Client: The target is killer suppression protein HigA from an unclassified Mesorhizobium, and the binder is a nanobody. Which surface does the binder cover?

Target: MELAFNRIALRRLCESSIAMEDEFGLDVAKALMALLAELRAADCIDDLPDVDMTPTKGLGQSTSIQVTAGVFLKIQVNHTTPPMDASQAILWGKVSRIKIMDISDER

Starting nanobody: EVQLVESGGGLVQAGGSLRLFCAASGFTVSNYWIAWLRQAPGKRREWVALITTGGSTYYADSVKDRFTISRDNAKNTVSLQMNSLKPEDTAIYFCARVESPFRRLWGQGTQVTVSS

Folding the sequences together gives this model.
């Protein structure tokens, strides 16, 4: 998928293994490195084998993906015209562009 | 010129040991995450071991307690000690400078073949 970032500081963090390790520690940094690489390689979010497929029925165009216990990657649909069904629910299987909004650390 | 060169691969019987070396030129290994990955025929490249700038280490579950990653700052090398080798460990082994989820500098790889 095409990945965008909500702000420059978030992009710099997610583009540096060292910065992620310094911010979150090694275990979280490794999981976040793996998740971001998988998101970039996948055609859509439904292709990710280890993402929780059931709870991602988020309202509107946003959802959270668990990185590790207490750490979440917040994402948003990043299409000019978001793919939707007749009920205006997001067709996540057709989403090919996302924006990384934040990393929440609730540990 | 920035380079990584792997060496120490070869043929070994199951239960045996090998030591792989990753020689870096053009940069200092202690300033980066350095990883070993492997690729078996027809399979995806998988993580094996990682050493961070601070010297912390991580291992894939399949090699934990059998493989040891270490760094020699004086020689500017990273090594992988592989013990209790299994036929399933047969692969091309690569070292990599891991900069981000999206950017890695790779070596050419060294073949490890474990016969039964």
């Amino acid at each position: 998928m095409e990945l965008a970032f909500n702000r420059i500081a978030l992009r710099r963090l997610c583009e540096s293994s060292i910065a992620m390790e310094d911010e979150f520690g090694l275990d979280v940094a490794k999981a976040l490195m793996a998740l971001l690489a998988e998101l970039r390689a996948a055609d859509c979010i439904d292709d990710l084998p280890d993402v929780d497929m059931t709870p991602t029925k988020g309202l509107g165009q946003s959802t959270s993906i668990q990185v590790t216990a207490g750490v979440f990657l917040k994402i948003q649909v990043n299409h000019t015209t978001p793919p939707m069904d007749a009920s205006q629910a997001i067709l996540w299987g057709k989403v090919s562009r996302i924006k990384i909004m934040d990393i929440s650390d609730e540990r | 010129e920035v380079q990584l060169v792997e060496s120490g691969g070869g043929l070994v019987q199951a239960g045996g040991s090998l030591r792989l070396f990753c020689a870096a030129s053009g940069f200092t290994v202690s300033n980066y995450w350095i990883a070993w990955l492997r690729q078996a025929p027809g399979k995806r490249r998988e993580w094996v071991a990682l050493i961070t700038t601070g010297g912390s280490t991580y291992y894939a579950d399949s090699v934990k307690d059998r493989f040891t990653i270490s760094r020699d700052n004086a020689k500017n090398t990273v090594s992988l000690q592989m013990n209790s080798l299994k036929p399933e460990d047969t692969a091309i082994y690569f070292c990599a400078r891991v900069e981000s989820p999206f950017r890695r500098l790779w070596g050419q790889g060294t073949q490890v073949t474990v016969s039964s």

Consultant: Mostly a helical face of HigA, with greasy residues flanked by charged ones, plus a small strand patch. Numbers run sequentially along each chain. Everything here, structures and outcomes alike, is computed; no assay has tested it. At the start, the binder's W33 (CDR1) lies against the target's S17, E21, L26, A29, K30 and M33 and hydrogen-bonds to E21. In CDR2, T52 touches E21 and L26, T53 touches I18, and L50 and Y58 touch K30. In CDR3, V98 and E99 hydrogen-bond to S17 through their backbones, S100 meets E15, P101 sits among M20, M33, L36 and A37, and F102 rests on L3, E15, L36 and R40.

Client: I wonder if you could help me understand the effect of G55D plus V98K on how well the binder recognises the target.

Consultant: Recognition is predicted to suffer badly, so the running best remains the starting design. G55, in CDR2, has no lasting contact with the target, while V98 offers S17 a backbone hydrogen bond. With both mutations, the binder can't be placed reliably, so no new contacts can be read. Both add charge, which may be unwelcome here, but the pair can't be separated.

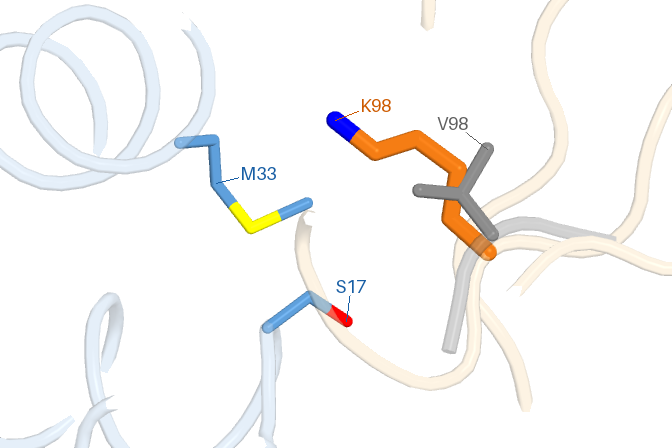
V98K in close-up, laid onto the earlier design's pose, with the old side chain gray, the new one orange and the target's S17 and M33 blue. Here and below, any dashes link polar atoms that lie close in one sampled model; only those that persist from model to model count as bonds in the text.

Client: Would S56E, Y58Q and S100V together likely compromise the hold of the binder on the target?

Consultant: Yes, the prediction is a heavy loss, and the running best is unchanged. In CDR2, S56 only grazes the target's L26 and Y58 lies on K30; in CDR3, S100 sits against E15. None of the replacements has a dependable modelled position. One plausible factor is that glutamine lacks the aromatic ring tyrosine lays on K30, though three mutations share the result.

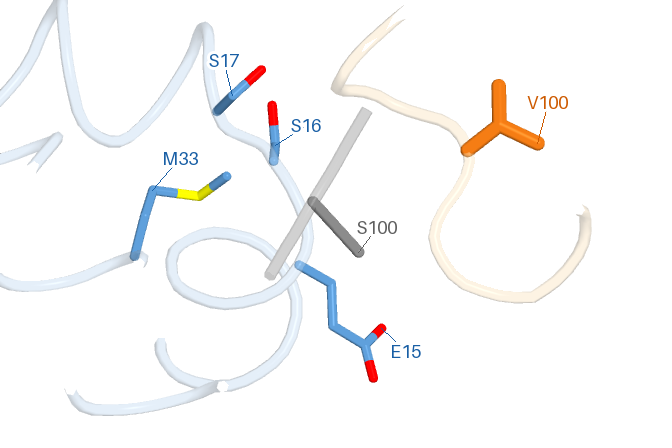
S100V in close-up, laid onto the earlier design's pose, near the target's E15, S16, S17 and M33.

Client: Is binding to the target diminished in the T57I variant?

Consultant: No; it is predicted to be enhanced, plainly, and T57I joins the running best. T57, in CDR2, has no steady contact with the target, and I57 gains only a marginal touch on L26. Isoleucine is greasier than threonine, which may suit a leucine neighbour, but so faint a contact hardly explains the gain.

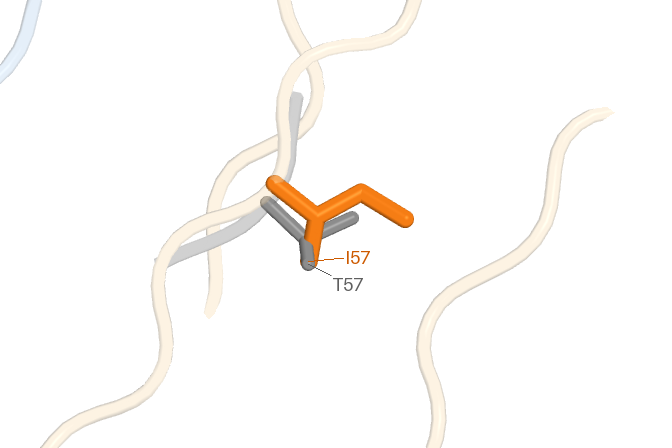
T57I in close-up, with no target residue close enough to be drawn.

Client: Is the V98K, E99D variant predicted to strengthen or weaken binding to the target?

Consultant: Predicted to weaken it, by a wide margin, so the running best still carries V98 and E99. Both CDR3 residues hydrogen-bond to the target's S17 through their backbones, which a new side chain need not abolish. Yet the variant's placement is unreliable, and the contacts don't explain why. Nor can the two mutations be told apart.

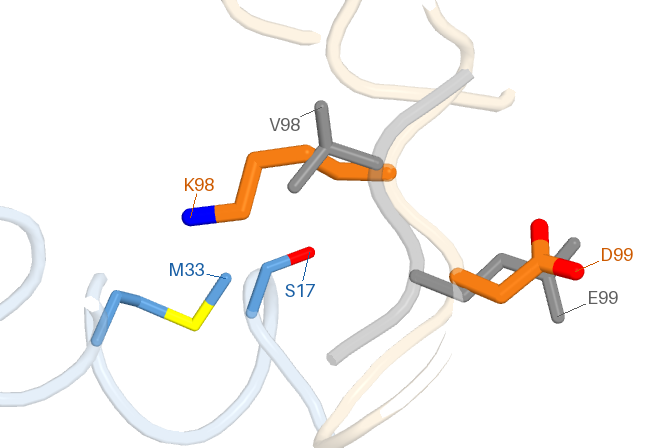
V98K and E99D in close-up, laid onto the earlier design's pose, near the target's S17 and M33.

Client: May I ask you to tell me whether the Y58K, S100N, P101A variant binds the target less or more avidly than the running best?

Consultant: Far less avidly, according to the prediction, and the running best stands. Y58 lies on the target's K30, S100 on E15, and P101 among M20, M33, L36 and A37. The replacements can't be positioned with any certainty. Lysine at 58 would bring positive charge towards K30, also positive, a likely handicap, though the other two mutations may matter as much.

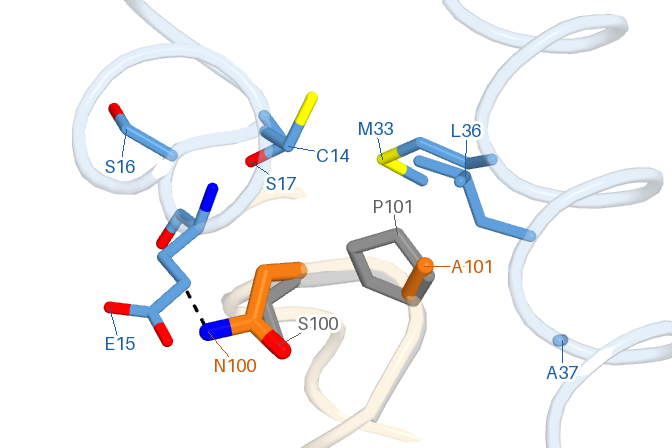
P101A and S100N in close-up, near the target's C14, E15, S16, S17, M33, L36 and A37.

Client: So if I introduce T53K and R104G, does binding go down?

Consultant: Yes, it is predicted to drop steeply, and neither mutation is kept. T53, in CDR2, touches the target's I18; K53 holds nothing steadily. R104, in CDR3, has no lasting contact before or after. Elsewhere, L50 loses K30 and E99 loses one of its two hydrogen bonds to S17. A charged lysine is probably a poor partner for greasy I18, but R104G could also contribute.

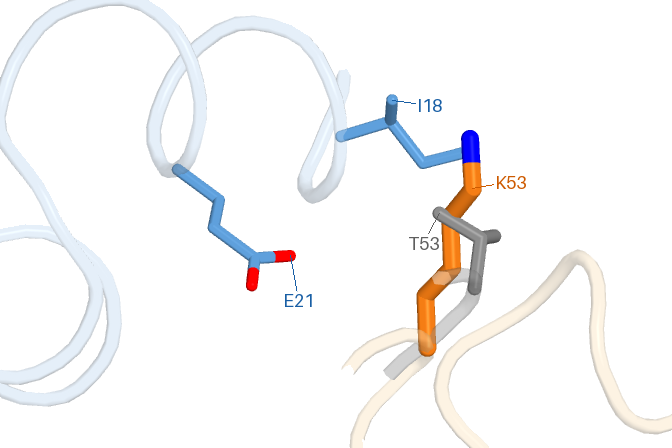
T53K in close-up, near the target's I18 and E21.

Client: I wonder if you could help me understand the effect of T52L on how well the binder recognises the target.

Consultant: Recognition is predicted to suffer severely, and the running best keeps T52. In that design this CDR2 threonine both hydrogen-bonds to the target's E21 and touches L26. L52 keeps L26 but loses E21. Contacts also vanish between W33 and L26, L50 and K30, and T53 and I18. Since this mutation stands alone, the loss is its own; the likely reason is that leucine's side chain cannot hydrogen-bond.

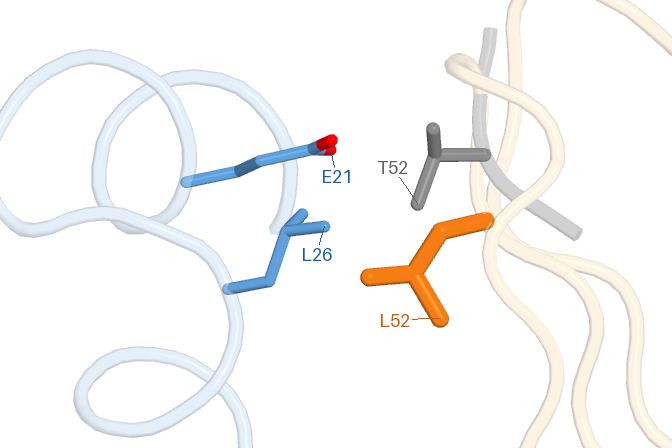
T52L in close-up, near the target's E21 and L26.

Client: Would Y58E, S100D and F102M together likely compromise the hold of the binder on the target?

Consultant: Yes, the hold is expected to be much weaker, and the running best stays put. Y58 covers the target's K30, S100 meets E15, and F102, in CDR3, rests on L3, F5, E15, L36 and R40. No trustworthy contacts can be read for the new residues. Aspartate at 100 would put negative charge beside negative E15, a probable penalty, though the blame can't be divided among the three.

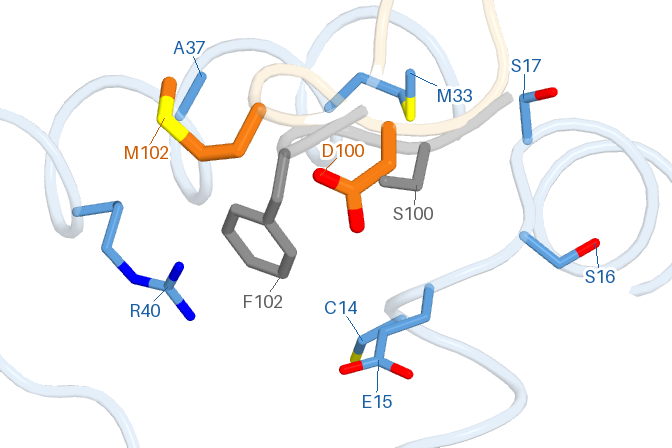
F102M and S100D in close-up, laid onto the earlier design's pose, near the target's C14, E15, S16, S17, M33, A37 and R40.

Client: Is binding to the target diminished in the Y58L, F102G variant?

Consultant: Yes, greatly diminished in the prediction, so both aromatics stay in the running best. Y58 lies on the target's K30, and F102 spans L3, F5, E15, L36 and R40. The variant has no dependable pose from which to read replacements. Glycine has no side chain to cover that patch, which probably hurts, but Y58L changes at the same time.

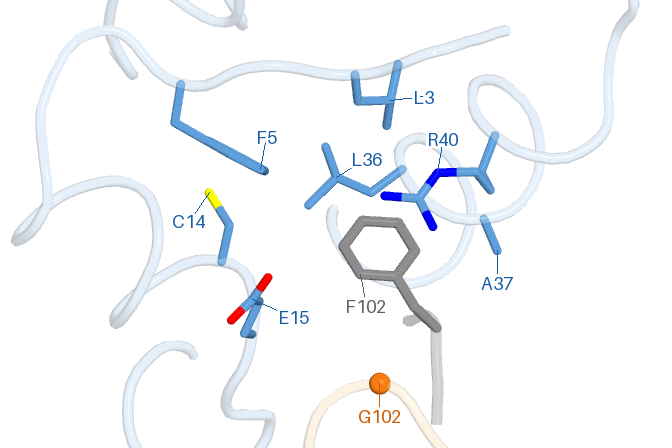
F102G in close-up, laid onto the earlier design's pose, near the target's L3, F5, C14, E15, L36, A37 and R40.

Client: Is the E99Y, P101I variant predicted to strengthen or weaken binding to the target?

Consultant: Predicted to weaken it, and strongly; the running best is unaltered. E99 makes two hydrogen bonds to the target's S17, both through its own backbone, and P101 fits among M20, M33, L36 and A37. Neither new residue settles into a credible position. Tyrosine's bulk may disturb the close approach to S17, but P101I is an equally open suspect.

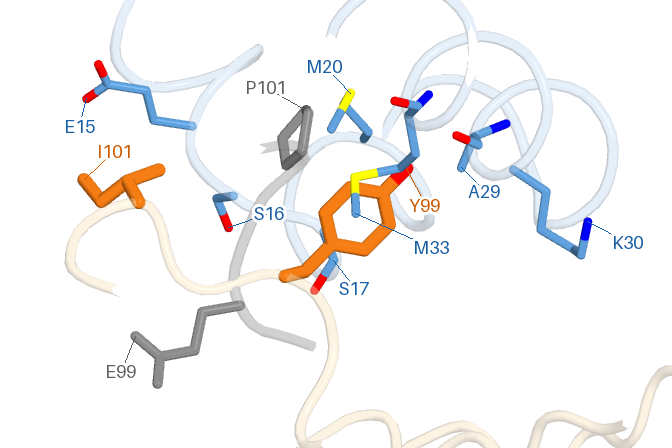
E99Y and P101I in close-up, laid onto the earlier design's pose, near the target's E15, S16, S17, M20, A29, K30 and M33.

Client: May I ask you to tell me whether the T52I, T53D, P101V variant binds the target less or more avidly than the running best?

Consultant: Much less avidly, the prediction says, and nothing is carried forward. T52 hydrogen-bonds to the target's E21 and touches L26, T53 touches I18, and P101 sits among M20, M33, L36 and A37. The changed loops can't be placed with confidence. Isoleucine, like leucine at 52, has no side-chain hydrogen bond to offer E21, a likely part of the loss among three mutations.

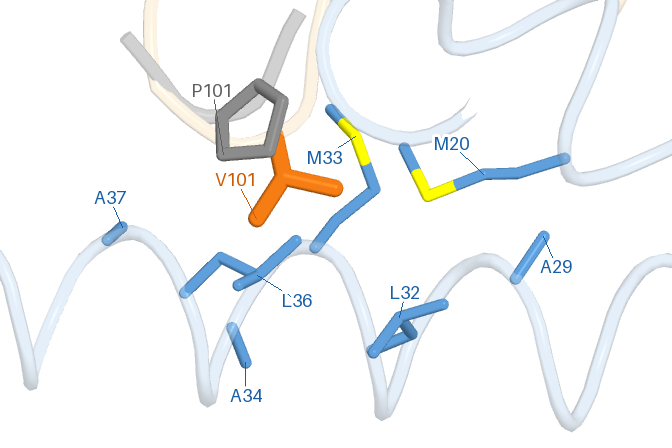
P101V in close-up, laid onto the earlier design's pose, near the target's M20, A29, L32, M33, A34, L36 and A37.

Client: So if I introduce F102H, does binding go down?

Consultant: Yes, a large drop is predicted, and F102 remains in the running best. The phenylalanine rests on the target's L3, F5, E15, L36 and R40, whereas H102 has no reliable modelled placement. This is a single mutation, so the loss belongs to it. Histidine is also a ring, but a more polar one, probably less at home against L3, F5 and L36.

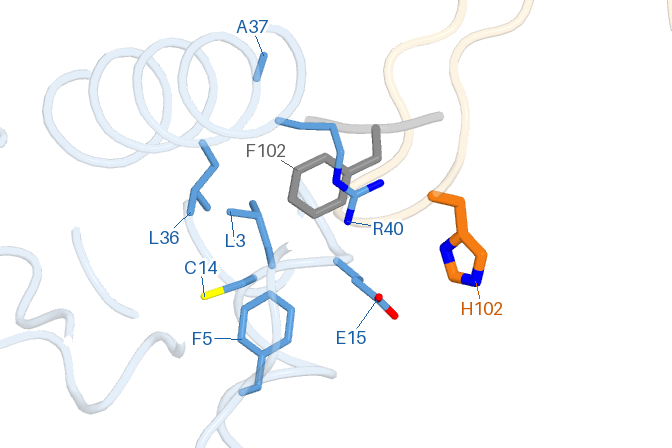
F102H in close-up, laid onto the earlier design's pose, near the target's L3, F5, C14, E15, L36, A37 and R40.

Client: I wonder if you could help me understand the effect of Y58W, E99D and R104S on how well the binder recognises the target.

Consultant: Recognition is predicted to improve plainly, and all three mutations enter the running best. W58 still lies on the target's K30, D99 keeps both backbone hydrogen bonds to S17, and position 104 still has no steady contact. The larger aromatic at 58 may cover K30 better, but the listed contacts are unchanged, so they don't show which mutation helps.

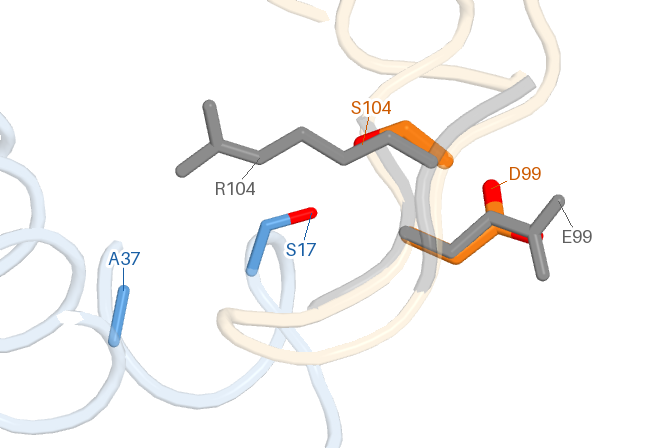
E99D and R104S in close-up, near the target's S17 and A37.

Client: Would L50V plus V98K likely compromise the hold of the binder on the target?

Consultant: Unlikely; the hold is predicted to tighten, a plain gain, and both mutations are carried forward. V50, in CDR2, keeps a faint touch on the target's L26 but gives up an equally faint one on K30. K98 retains the backbone hydrogen bond to S17. Nearby, W47, in the framework, now meets M33, and W58 adds L26. Valine's smaller size may let these tryptophans settle closer, though V98K could contribute.

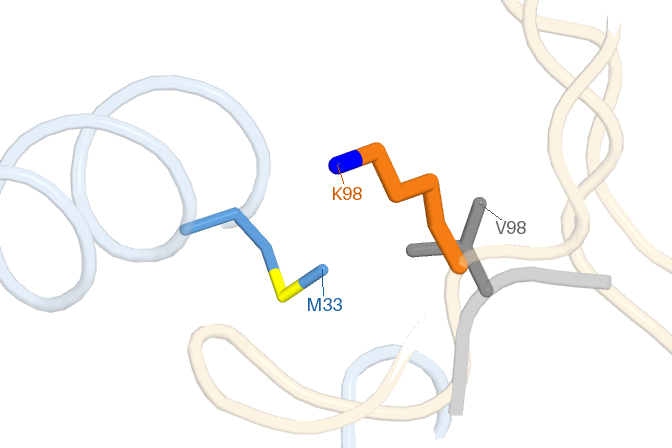
V98K in close-up, near the target's M33.

Client: Is binding to the target diminished in the W33L, I57L variant?

Consultant: Yes, sharply diminished by prediction, and the running best keeps W33 and I57. W33 covers the target's S17, E21, L26, A29, K30 and M33 and hydrogen-bonds to E21; I57 merely brushes L26. Neither leucine can be located reliably. Leucine is smaller than tryptophan and can't hydrogen-bond through its side chain, so W33L is the likelier culprit, though not proven.

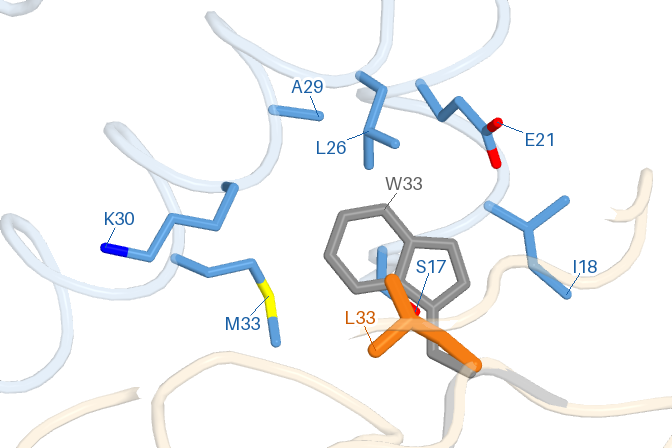
W33L in close-up, laid onto the earlier design's pose, near the target's S17, I18, E21, L26, A29, K30 and M33.

Client: Is the T52N, S56L, P101A variant predicted to strengthen or weaken binding to the target?

Consultant: Predicted to weaken it, again by a large margin, and the running best holds. T52 hydrogen-bonds to the target's E21 and touches L26, S56 grazes both, and P101 sits among M20, M33, L36 and A37. The variant's pose is too uncertain to show what replaces them. Alanine is smaller than proline and may fill that greasy site poorly, but the mutations aren't separated.

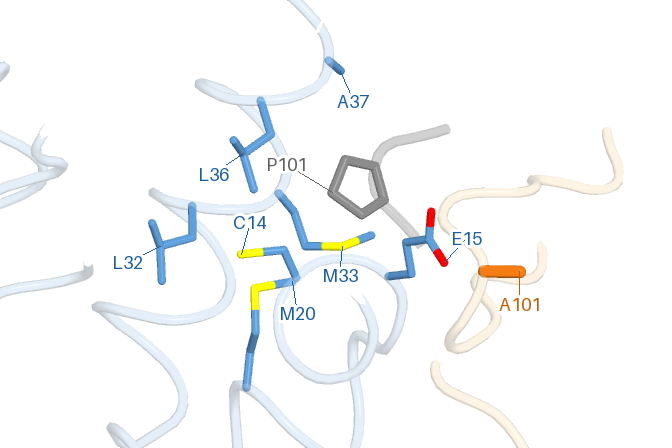
P101A in close-up, laid onto the earlier design's pose, near the target's C14, E15, M20, L32, M33, L36 and A37.

Client: Which design stands best overall, and what does this target want from a binder?

Consultant: The overall best carries L50V, T57I, Y58W, V98K, E99D and R104S, and is predicted to be far better than the start.

Best design: EVQLVESGGGLVQAGGSLRLFCAASGFTVSNYWIAWLRQAPGKRREWVAVITTGGSIWYADSVKDRFTISRDNAKNTVSLQMNSLKPEDTAIYFCARKDSPFRSLWGQGTQVTVSS

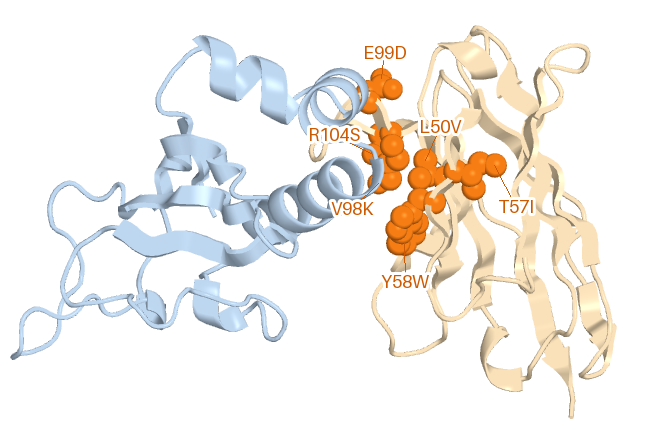
The whole complex, with HigA pale blue, the nanobody pale orange and the side chains that differ from the start shown as orange spheres.

The predictions favor a broad aromatic at 33 that also hydrogen-bonds to the target's E21, and phenylalanine at 102 over L3, F5 and L36; histidine alone is costly there. Position 52 wants a small side chain that reaches both E21 and L26, as threonine does; leucine alone fails. At 58, an aromatic over K30 looks best: tryptophan appears in a gain, while lysine, glutamine, glutamate and leucine appear only in losing combinations.

Proline at 101 and serine at 100 look worth keeping, and threonine at 53 suits I18 better than a charge seems to, but every test there was combined with others. At 98 and 99, the backbone hydrogen bonds to S17 matter more clearly than the side chains: V98K and E99D fail together early, yet each later joins a gain. So avoid trimming the aromatics or placing charge against I18, and treat any verdict from a combined variant as provisional.